The binder covers a largely hydrophobic surface of cutinase, where helices rich in leucine and valine lie beside a few loops and scattered polar side chains. The target is a fungal cutinase from leotiomyceta, and the binder is a helical minibinder of 69 residues.

Target sequence: MAEQRKAVSSSLDIGSQQPIPDPLAKFPSGPLNQFLRIVSTLPAGARALDAVGKVLTPLQQRLADAVNIETTRDDMMQSISCTDVTVIFARGTTEPGNIGLVTGPPFIDALKEQLGSKSLAVQGVKYPATFAGFNLNGTEGVSSMTDFINQAITRCPNTKVVMSGYSQGALVLRSTADSLPVGTMSKINSVVTFGDPRNQTAITGASGKSMVICQENDSVCSGGFINIEHLTYGANATTAAQFVLQKVNGK

Starting binder sequence: SKLKKLYKKKFKELGNISEENLEDLIKELEKFIKVLADIMGISVEDFVDSPELINAIFRILPAMVKGHR

In silico complex, binder last:
């Protein structure tokens, strides 16, 4: 991949004299990294990231609409029928809806296909998914994920409950697992995370029933900032769905 | 309009997109670019005249939907 040209970097000269925040200094050169580096070196970097997020989410929603990707699933809120499997999914930072765009939809589609005649309910976790919230370790999503888990277990004792999350949503999932009673966590059938910033740490209460997926060279998985590989988890959709199906079937 | 034509060409590479969706998508992209340009302290014209910045956008946006289809 071609290195970012010096002239482009020099002509932008925004915040070039300010220290790059430690997480961003680890990113290699390239057009995406130059974007993030420029934004991160502004005097009001947190406000700049917030402003980017506020316009990026509607753009992603319009992109999803244009290519017919559903970004919101509220099955548990809209149906009284119990299903064989219930997926509770937390989306990534800036993603639209409640299941997002990058990972949730392809994972859910692959799972629905592999489940065949088994019925599936999908519920997205309701939380802001902001850059600021990323620094709170996903705790803004804990109450919603907890409430949906408890509703699934109470309302549908035979449903196989799956917790899943992408990027910040993986942190939501991890913080939820940390706060759930052991008895509740023991009722979770399986756990799947994608682009997981905490991939080196075991998920509380999920021993033997978790799959933690990190793409090779995804900088977020190495403690860095986002790069293009962080956007490629659709490629793992089939493998993740196979894991869930195996756990649903008692493996 | 030349720039709008380029954006339509790039978005059509993602699949069959209606003209209405294409216009809405371009409108949102222009809002996004304006925010980035303001943050960077450059004009929108300077932003869109940079091949590196435009190419970065059109690497990121398709990646977000590639795995679905």
């Amino acid at each position: 991949m071609a290195e970012q040209r010096k002239a482009v970097s020099s002509s932008l000269d925004i915040g070039s004299q300010q220290p790059i925040p430690d997480p961003l200094a680890k990113f290699p050169s390239g057009p995406l990294n130059q974007f993030l580096r420029i934004v991160s070196t502004l005097p009001a970097g947190a406000r700049a990231l917030d402003a980017v997020g506020k316009v990026l989410t509607p753009l992603q929603q319009r992109l999803a609409d244009a290519v017919n990707i559903e970004t919101t699933r509220d099955d548990m809120m809209q149906s009284i029928s119990c299903t064989d499997v219930t997926v509770i999914f937390a989306r990534g930072t800036t993603e639209p809806g409640n299941i997002g765009l990058v990972t949730g939809p392809p994972f859910i589609d692959a799972l629905k296909e592999q489940l065949g005649s088994k019925s599936l309910a999908v519920q997205g976790v309701k939380y802001p998914a902001t850059f600021a919230g990323f620094n709170l370790n996903g705790t803004e999503g804990v109450s919603s994920m907890t409430d949906f888990i408890n509703q699934a277990i109470t309302r549908c004792p035979n449903t196989k409950v799956v917790m899943s999350g992408y990027s910040q949503g993986a942190l939501v999932l991890r913080s939820t697992a940390d706060s759930l009673p052991v008895g509740t966590m023991s009722k979770i059938n399986s756990v799947v995370t994608f682009g997981d910033p905490r991939n080196q740490t075991a998920i509380t209460g999920a021993s033997g029933k978790s799959m933690v997926i990190c793409q090779e060279n995804d900088s977020v998985c190495s403690g860095g900032f986002i790069n293009i590989e962080h956007l490629t988890y659709g490629a793992n959709a089939t493998t993740a769905a196979q894991f869930v199906l195996q756990k649903v079937n008692g493996k | 309009s030349k720039l709008k034509k380029l954006y339509k060409k790039k978005f059509k590479e993602l699949g069959n997109i209606s003209e209405e969706n294409l216009e809405d998508l371009i409108k949102e992209l222009e809002k996004f670019i304006k925010v980035l340009a303001d943050i960077m302290g450059i004009s929108v014209e300077d932003f869109v005249d940079s091949p590196e910045l435009i190419n970065a956008i059109f690497r990121i946006l398709p990646a977000m939907v590639k795995g679905h289809r």

All structures and binding effects here are computed, not measured. At the start, the binder's second helix lies along the target stretch from Ala48 to Ala66, while its fourth helix and tail reach target Pro31, Leu101 and Leu231. Each round makes one change to the running best, initially the starting binder.

Round 1 makes p.Leu3Ile in the first helix, where the leucine has no stable contact with the target. The variant's predicted affinity decreases. Isoleucine makes no lasting contact either, but binder Ala63 loses touch with target Leu231. The effect may be indirect, since isoleucine branches at its β-carbon, next to the backbone, and suits a helix less well.

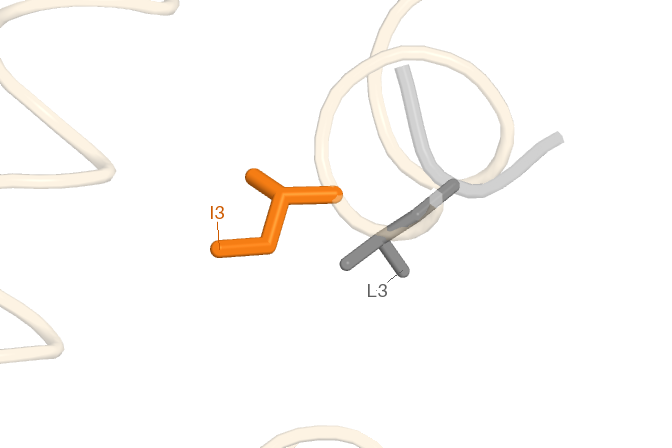
The p.Leu3Ile site, with the old binder overlaid on the new pose, the old side chain gray and the new one orange; target residues, blue in close-ups, are too distant to appear. These views use one predicted model apiece and draw its polar contacts as dashes; some don't hold up in repeat predictions, and the text doesn't count them.

Round 2 tries p.Asp24Thr in the second helix, where the aspartate rests against target Arg62 and forms a salt bridge with it. The variant and the running best are predicted to bind about equally. Threonine still touches Arg62 without the bridge, suggesting that this charge pair adds little. Asp24 is retained.

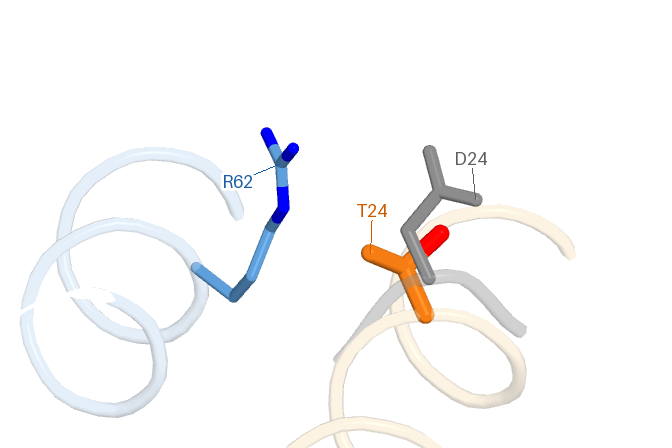
The p.Asp24Thr change beside target Arg62.

Round 3 brings p.Val35Ile, at a valine that sits against target Ala51 and Val55. With this change, binding would probably be severely compromised. Isoleucine keeps both neighbors and also reaches target Val52. Its extra carbon may crowd an already snug fit between helices, so an added contact need not be a benefit.

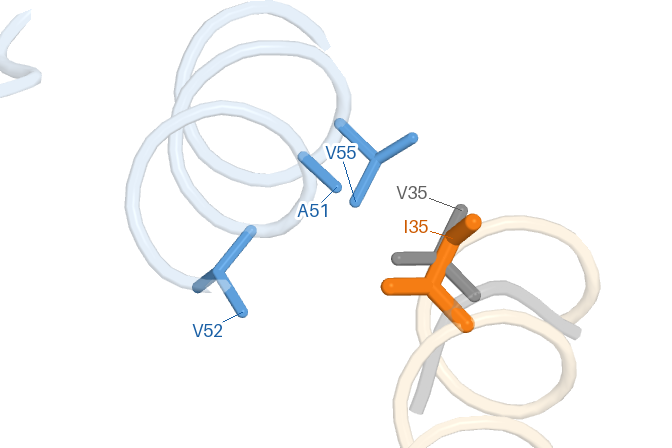
The p.Val35Ile change with target Ala51, Val52 and Val55.

Round 4 makes p.Leu61Tyr in the fourth helix, where the leucine meets target Leu59. Predicted affinity falls sharply. The variant cannot be placed reliably on the target, so its contacts are unknown. A bulky ring with a polar tip plausibly fits poorly into this nonpolar spot.

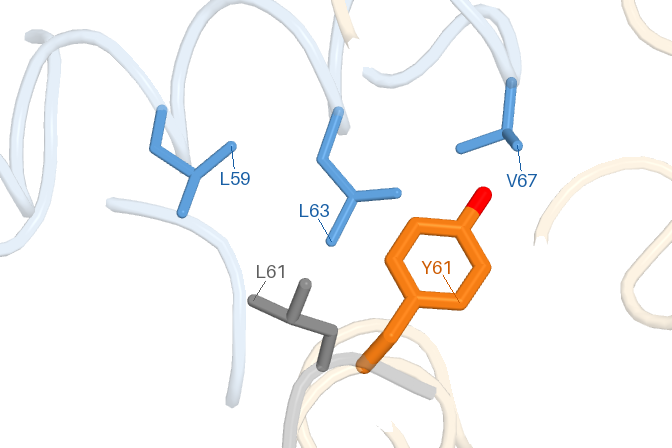
The p.Leu61Tyr variant overlaid on the earlier pose, with target Leu59, Leu63 and Val67.

Round 5 replaces the same leucine, still against target Leu59, through p.Leu61Asp. The variant is predicted to bind far more weakly than the running best. Its placement is again uncertain, and burying a charge would be costly. Together, the two replacements suggest that this position needs a nonpolar side chain of about leucine's size.

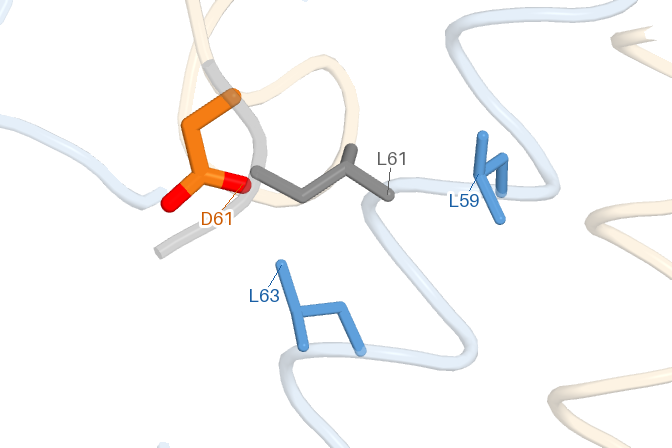
The p.Leu61Asp variant overlaid on the earlier pose, with target Leu59 and Leu63.

Round 6 tries p.Phe47Ile in the third helix, where the phenylalanine has no persistent partner on the target. The change would probably weaken binding greatly. Isoleucine has no such partner either, yet binder His68 trades its hydrogen bond to target Asp109 for one to the Leu101 backbone and settles against Pro105 and Pro106. These distant differences do not explain the loss, though the ring may support the binder's own core.

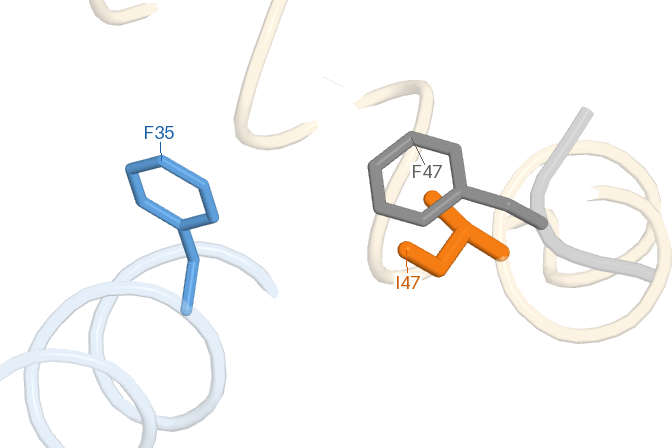
The p.Phe47Ile change near target Phe35.

Round 7 makes p.Asn21Pro, early in the second helix, where the asparagine touches target Ala66. The variant's computed affinity decreases. Proline keeps that contact, but the binder shifts and its Met40 meets target Phe35. Proline restricts the backbone and lacks an amide hydrogen, which may alter how this helix sits.

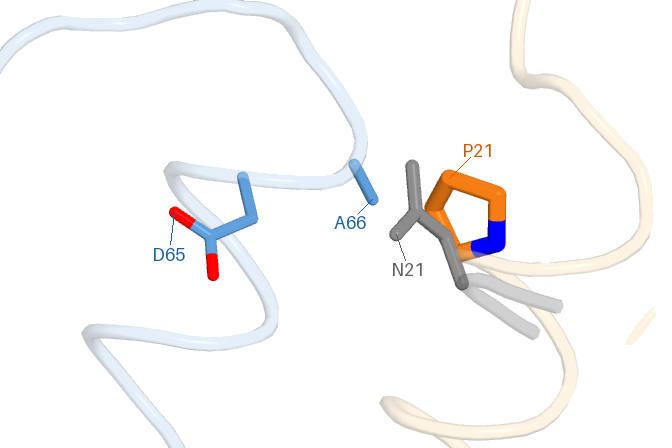
The p.Asn21Pro change beside target Asp65 and Ala66.

Round 8 brings p.Leu25Ile, at a leucine lying against target Arg62 and Leu63. Compared with the running best, the variant is expected to bind more weakly. Isoleucine keeps both partners, but the binder moves. It picks up contacts with target Ile20 and Val52 and between its Phe11 and target Leu63, while its Met40, Met64 and Val65 lose target Ile38, Leu101 and Leu63, respectively. Shape seems to matter here, since the two side chains are isomers.

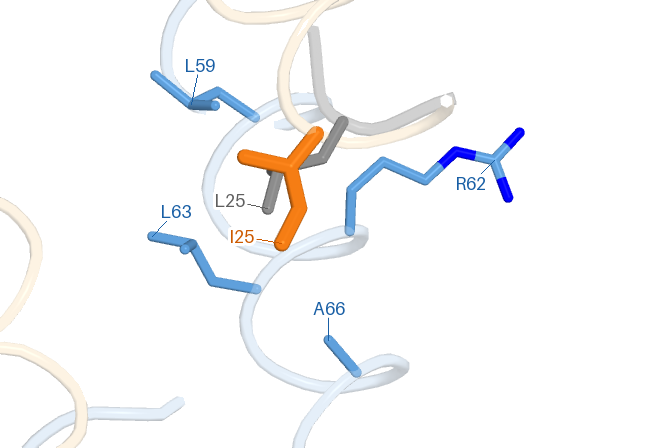
The p.Leu25Ile change among target Leu59, Arg62, Leu63 and Ala66.

Round 9 tries p.Leu53Ile in the fourth helix, where the leucine holds no regular contact with the target. Binding would probably suffer badly. Isoleucine reaches target Leu24, while binder Ala63 parts from target Leu231. Branching near the backbone may disturb the seating of this helix.

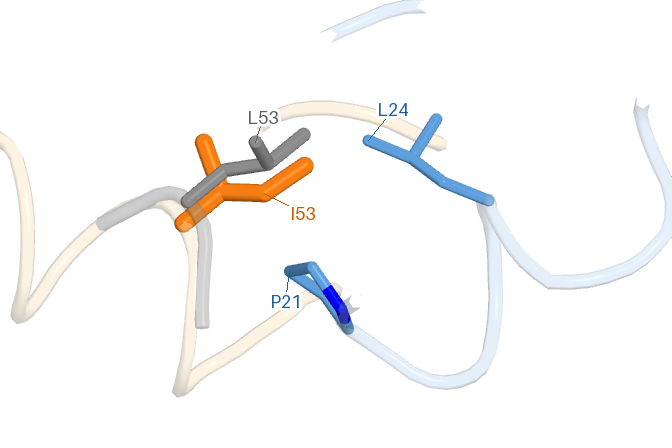
The p.Leu53Ile change, with the old binder overlaid on the new pose, near target Pro21 and Leu24.

Round 10 makes p.Ile17Val, in the loop before the second helix, where the isoleucine leans on target Ala66. Predicted affinity drops steeply. Valine still touches Ala66, and binder Val35 and Met64 gain target Val52 and Leu63, respectively. The contacts offer no clear explanation, although the shorter side chain may leave a gap beneath the loop.

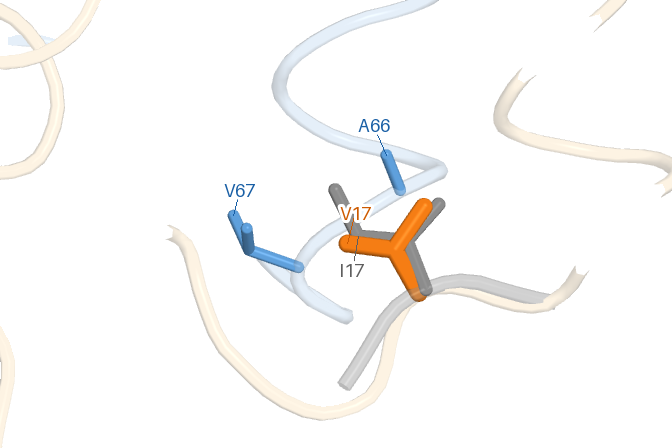
The p.Ile17Val change with target Ala66 and Val67.

Round 11 brings p.Glu52Arg in the fourth helix, where the glutamate only grazes target Pro31. The variant is predicted to bind more tightly and becomes the running best. Arginine forms no stable contact in this model, so the cause is unclear. Its longer reach or opposite charge may suit the nearby target loop.

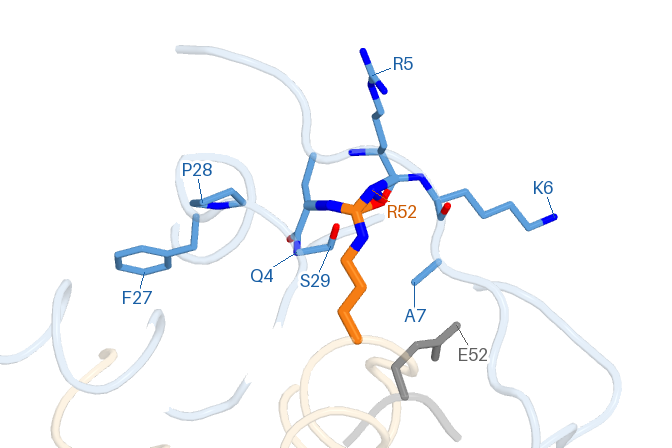
The p.Glu52Arg change near target Phe27, Pro28, Ser29 and the stretch from Gln4 to Ala7.

Round 12 tries p.Met64Gln, at a methionine now nestled among target Gln60, Leu101, Val102 and Leu231. This change would probably compromise binding. Glutamine keeps these neighbors and adds a hydrogen bond to Gln60. That bond apparently fails to repay the cost of stripping water from an amide in a mostly oily pocket.

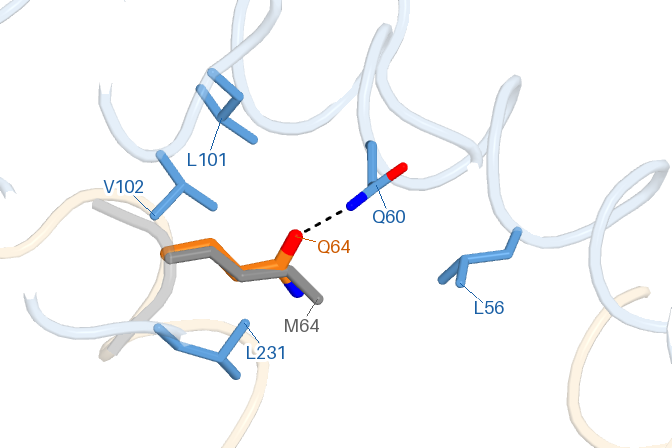
The p.Met64Gln change among target Leu56, Gln60, Leu101, Val102 and Leu231.

Round 13 makes p.Val65Leu, where the valine touches target Leu63, Val67, Ile69 and Leu101. The variant's predicted affinity increases, and it becomes the running best. Leucine retains only Leu63 and Leu101, and the binder shifts: its Ile17 gains target Val67, Val35 gains Val52 and Lys66 gains Thr232, while its Leu61 leaves target Leu59. Leucine favors helices more than valine does, and the new seating may fit better overall.

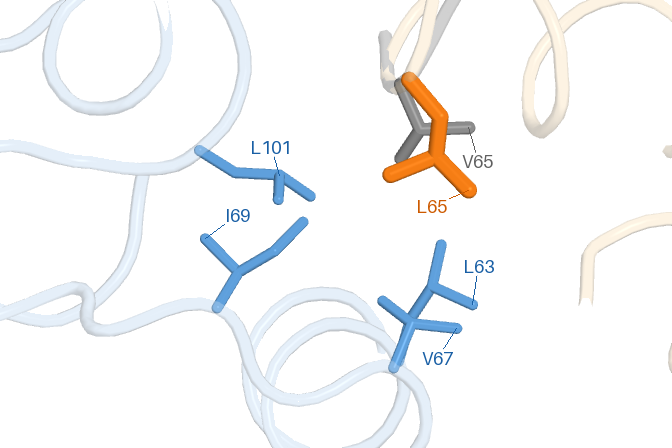
The p.Val65Leu change with target Leu63, Val67, Ile69 and Leu101.

Round 14 brings p.His68Asn in the tail, where the histidine now lies against target Ile69, Val102 and Pro106 and hydrogen-bonds to the Leu101 backbone. The variant is computed to bind more weakly than the running best. Asparagine preserves all of this except the contact with Val102, so the ring probably contributes through its breadth.

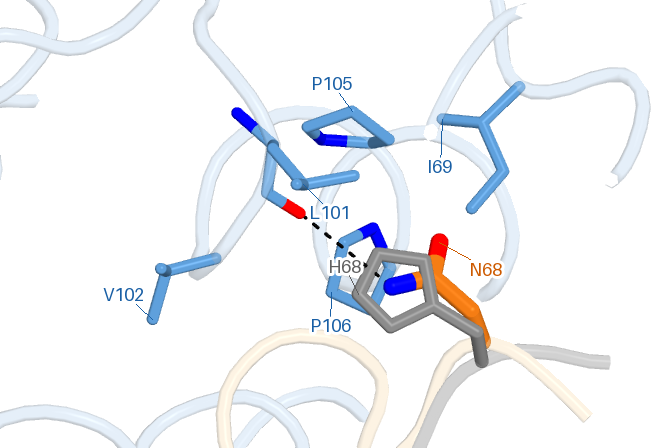
The p.His68Asn change among target Ile69, Leu101, Val102, Pro105 and Pro106.

Round 15 tries p.Ala56Asp in the fourth helix, where the alanine just brushes target Pro31 and Leu32. Binding would probably improve, so the change is carried forward. Aspartate fits against target Gly30, Pro31 and Leu32 and hydrogen-bonds to the Leu32 backbone, while binder Leu25 gains target Ala66. The carboxylate likely caps the start of this target helix, where backbone amides lack partners and the helix dipole favors negative charge.

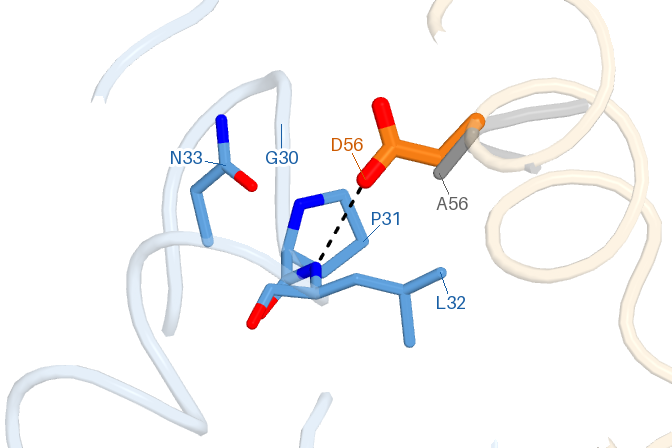
The p.Ala56Asp change beside target Gly30, Pro31, Leu32 and Asn33.

Round 16 makes p.Gly67Ser in the tail, where the glycine lightly skims target Pro106, Gly234 and Ala235. Predicted affinity decreases. Serine presses against Gly234, and binder Met64 and His68 gain side contacts with target Leu101 while Leu65 gains Val67, but binder Lys66 loses target Thr232. The turn may depend on glycine's flexibility or small size.

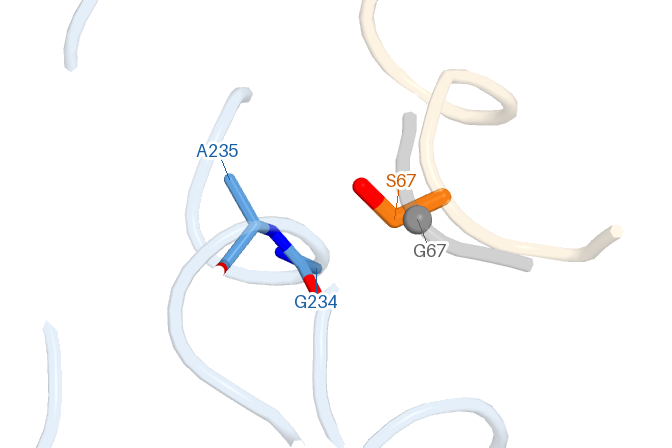
The p.Gly67Ser change next to target Gly234 and Ala235.

The overall best design is p.Glu52Arg + p.Ala56Asp + p.Val65Leu. It is predicted to bind far better than the starting binder, with a confidently modelled interface in which binder Arg52 now hydrogen-bonds to the backbone of target Phe27.

Final binder sequence: SKLKKLYKKKFKELGNISEENLEDLIKELEKFIKVLADIMGISVEDFVDSPRLINDIFRILPAMLKGHR

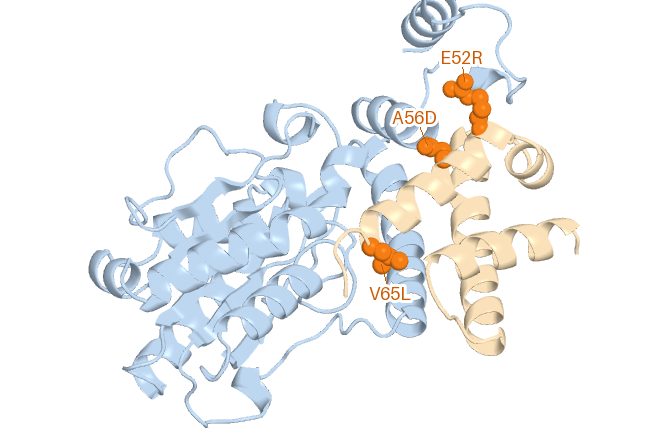
The final complex, with the target pale blue, the binder pale orange and the side chains that differ from the start as orange spheres.

For this target, the predictions favor a closely fitted nonpolar face. Binder Ile17, Leu25 and Val35 cover the target stretch from Ala51 to Val67, helped by the untested Leu29 and Phe32. Binder Met64 and Leu65 supply nonpolar side chains around target Leu63, Leu101, Val102 and Leu231. Binder Phe47 and Leu61 are worth keeping even without direct contacts in the final model, as are Leu3, Asn21 and Leu53.

Polar groups are favored where they can meet the target's backbone: aspartate at binder position 56, histidine at 68 and perhaps arginine at 52. Glycine is preferred to serine at 67, while the salt bridge from position 24 appears dispensable. The predictions argue against isoleucine at the helical positions tried, a shorter side chain at 17, proline at 21, tyrosine or aspartate at 61, and glutamine at 64, even when such a change offers a new contact or hydrogen bond.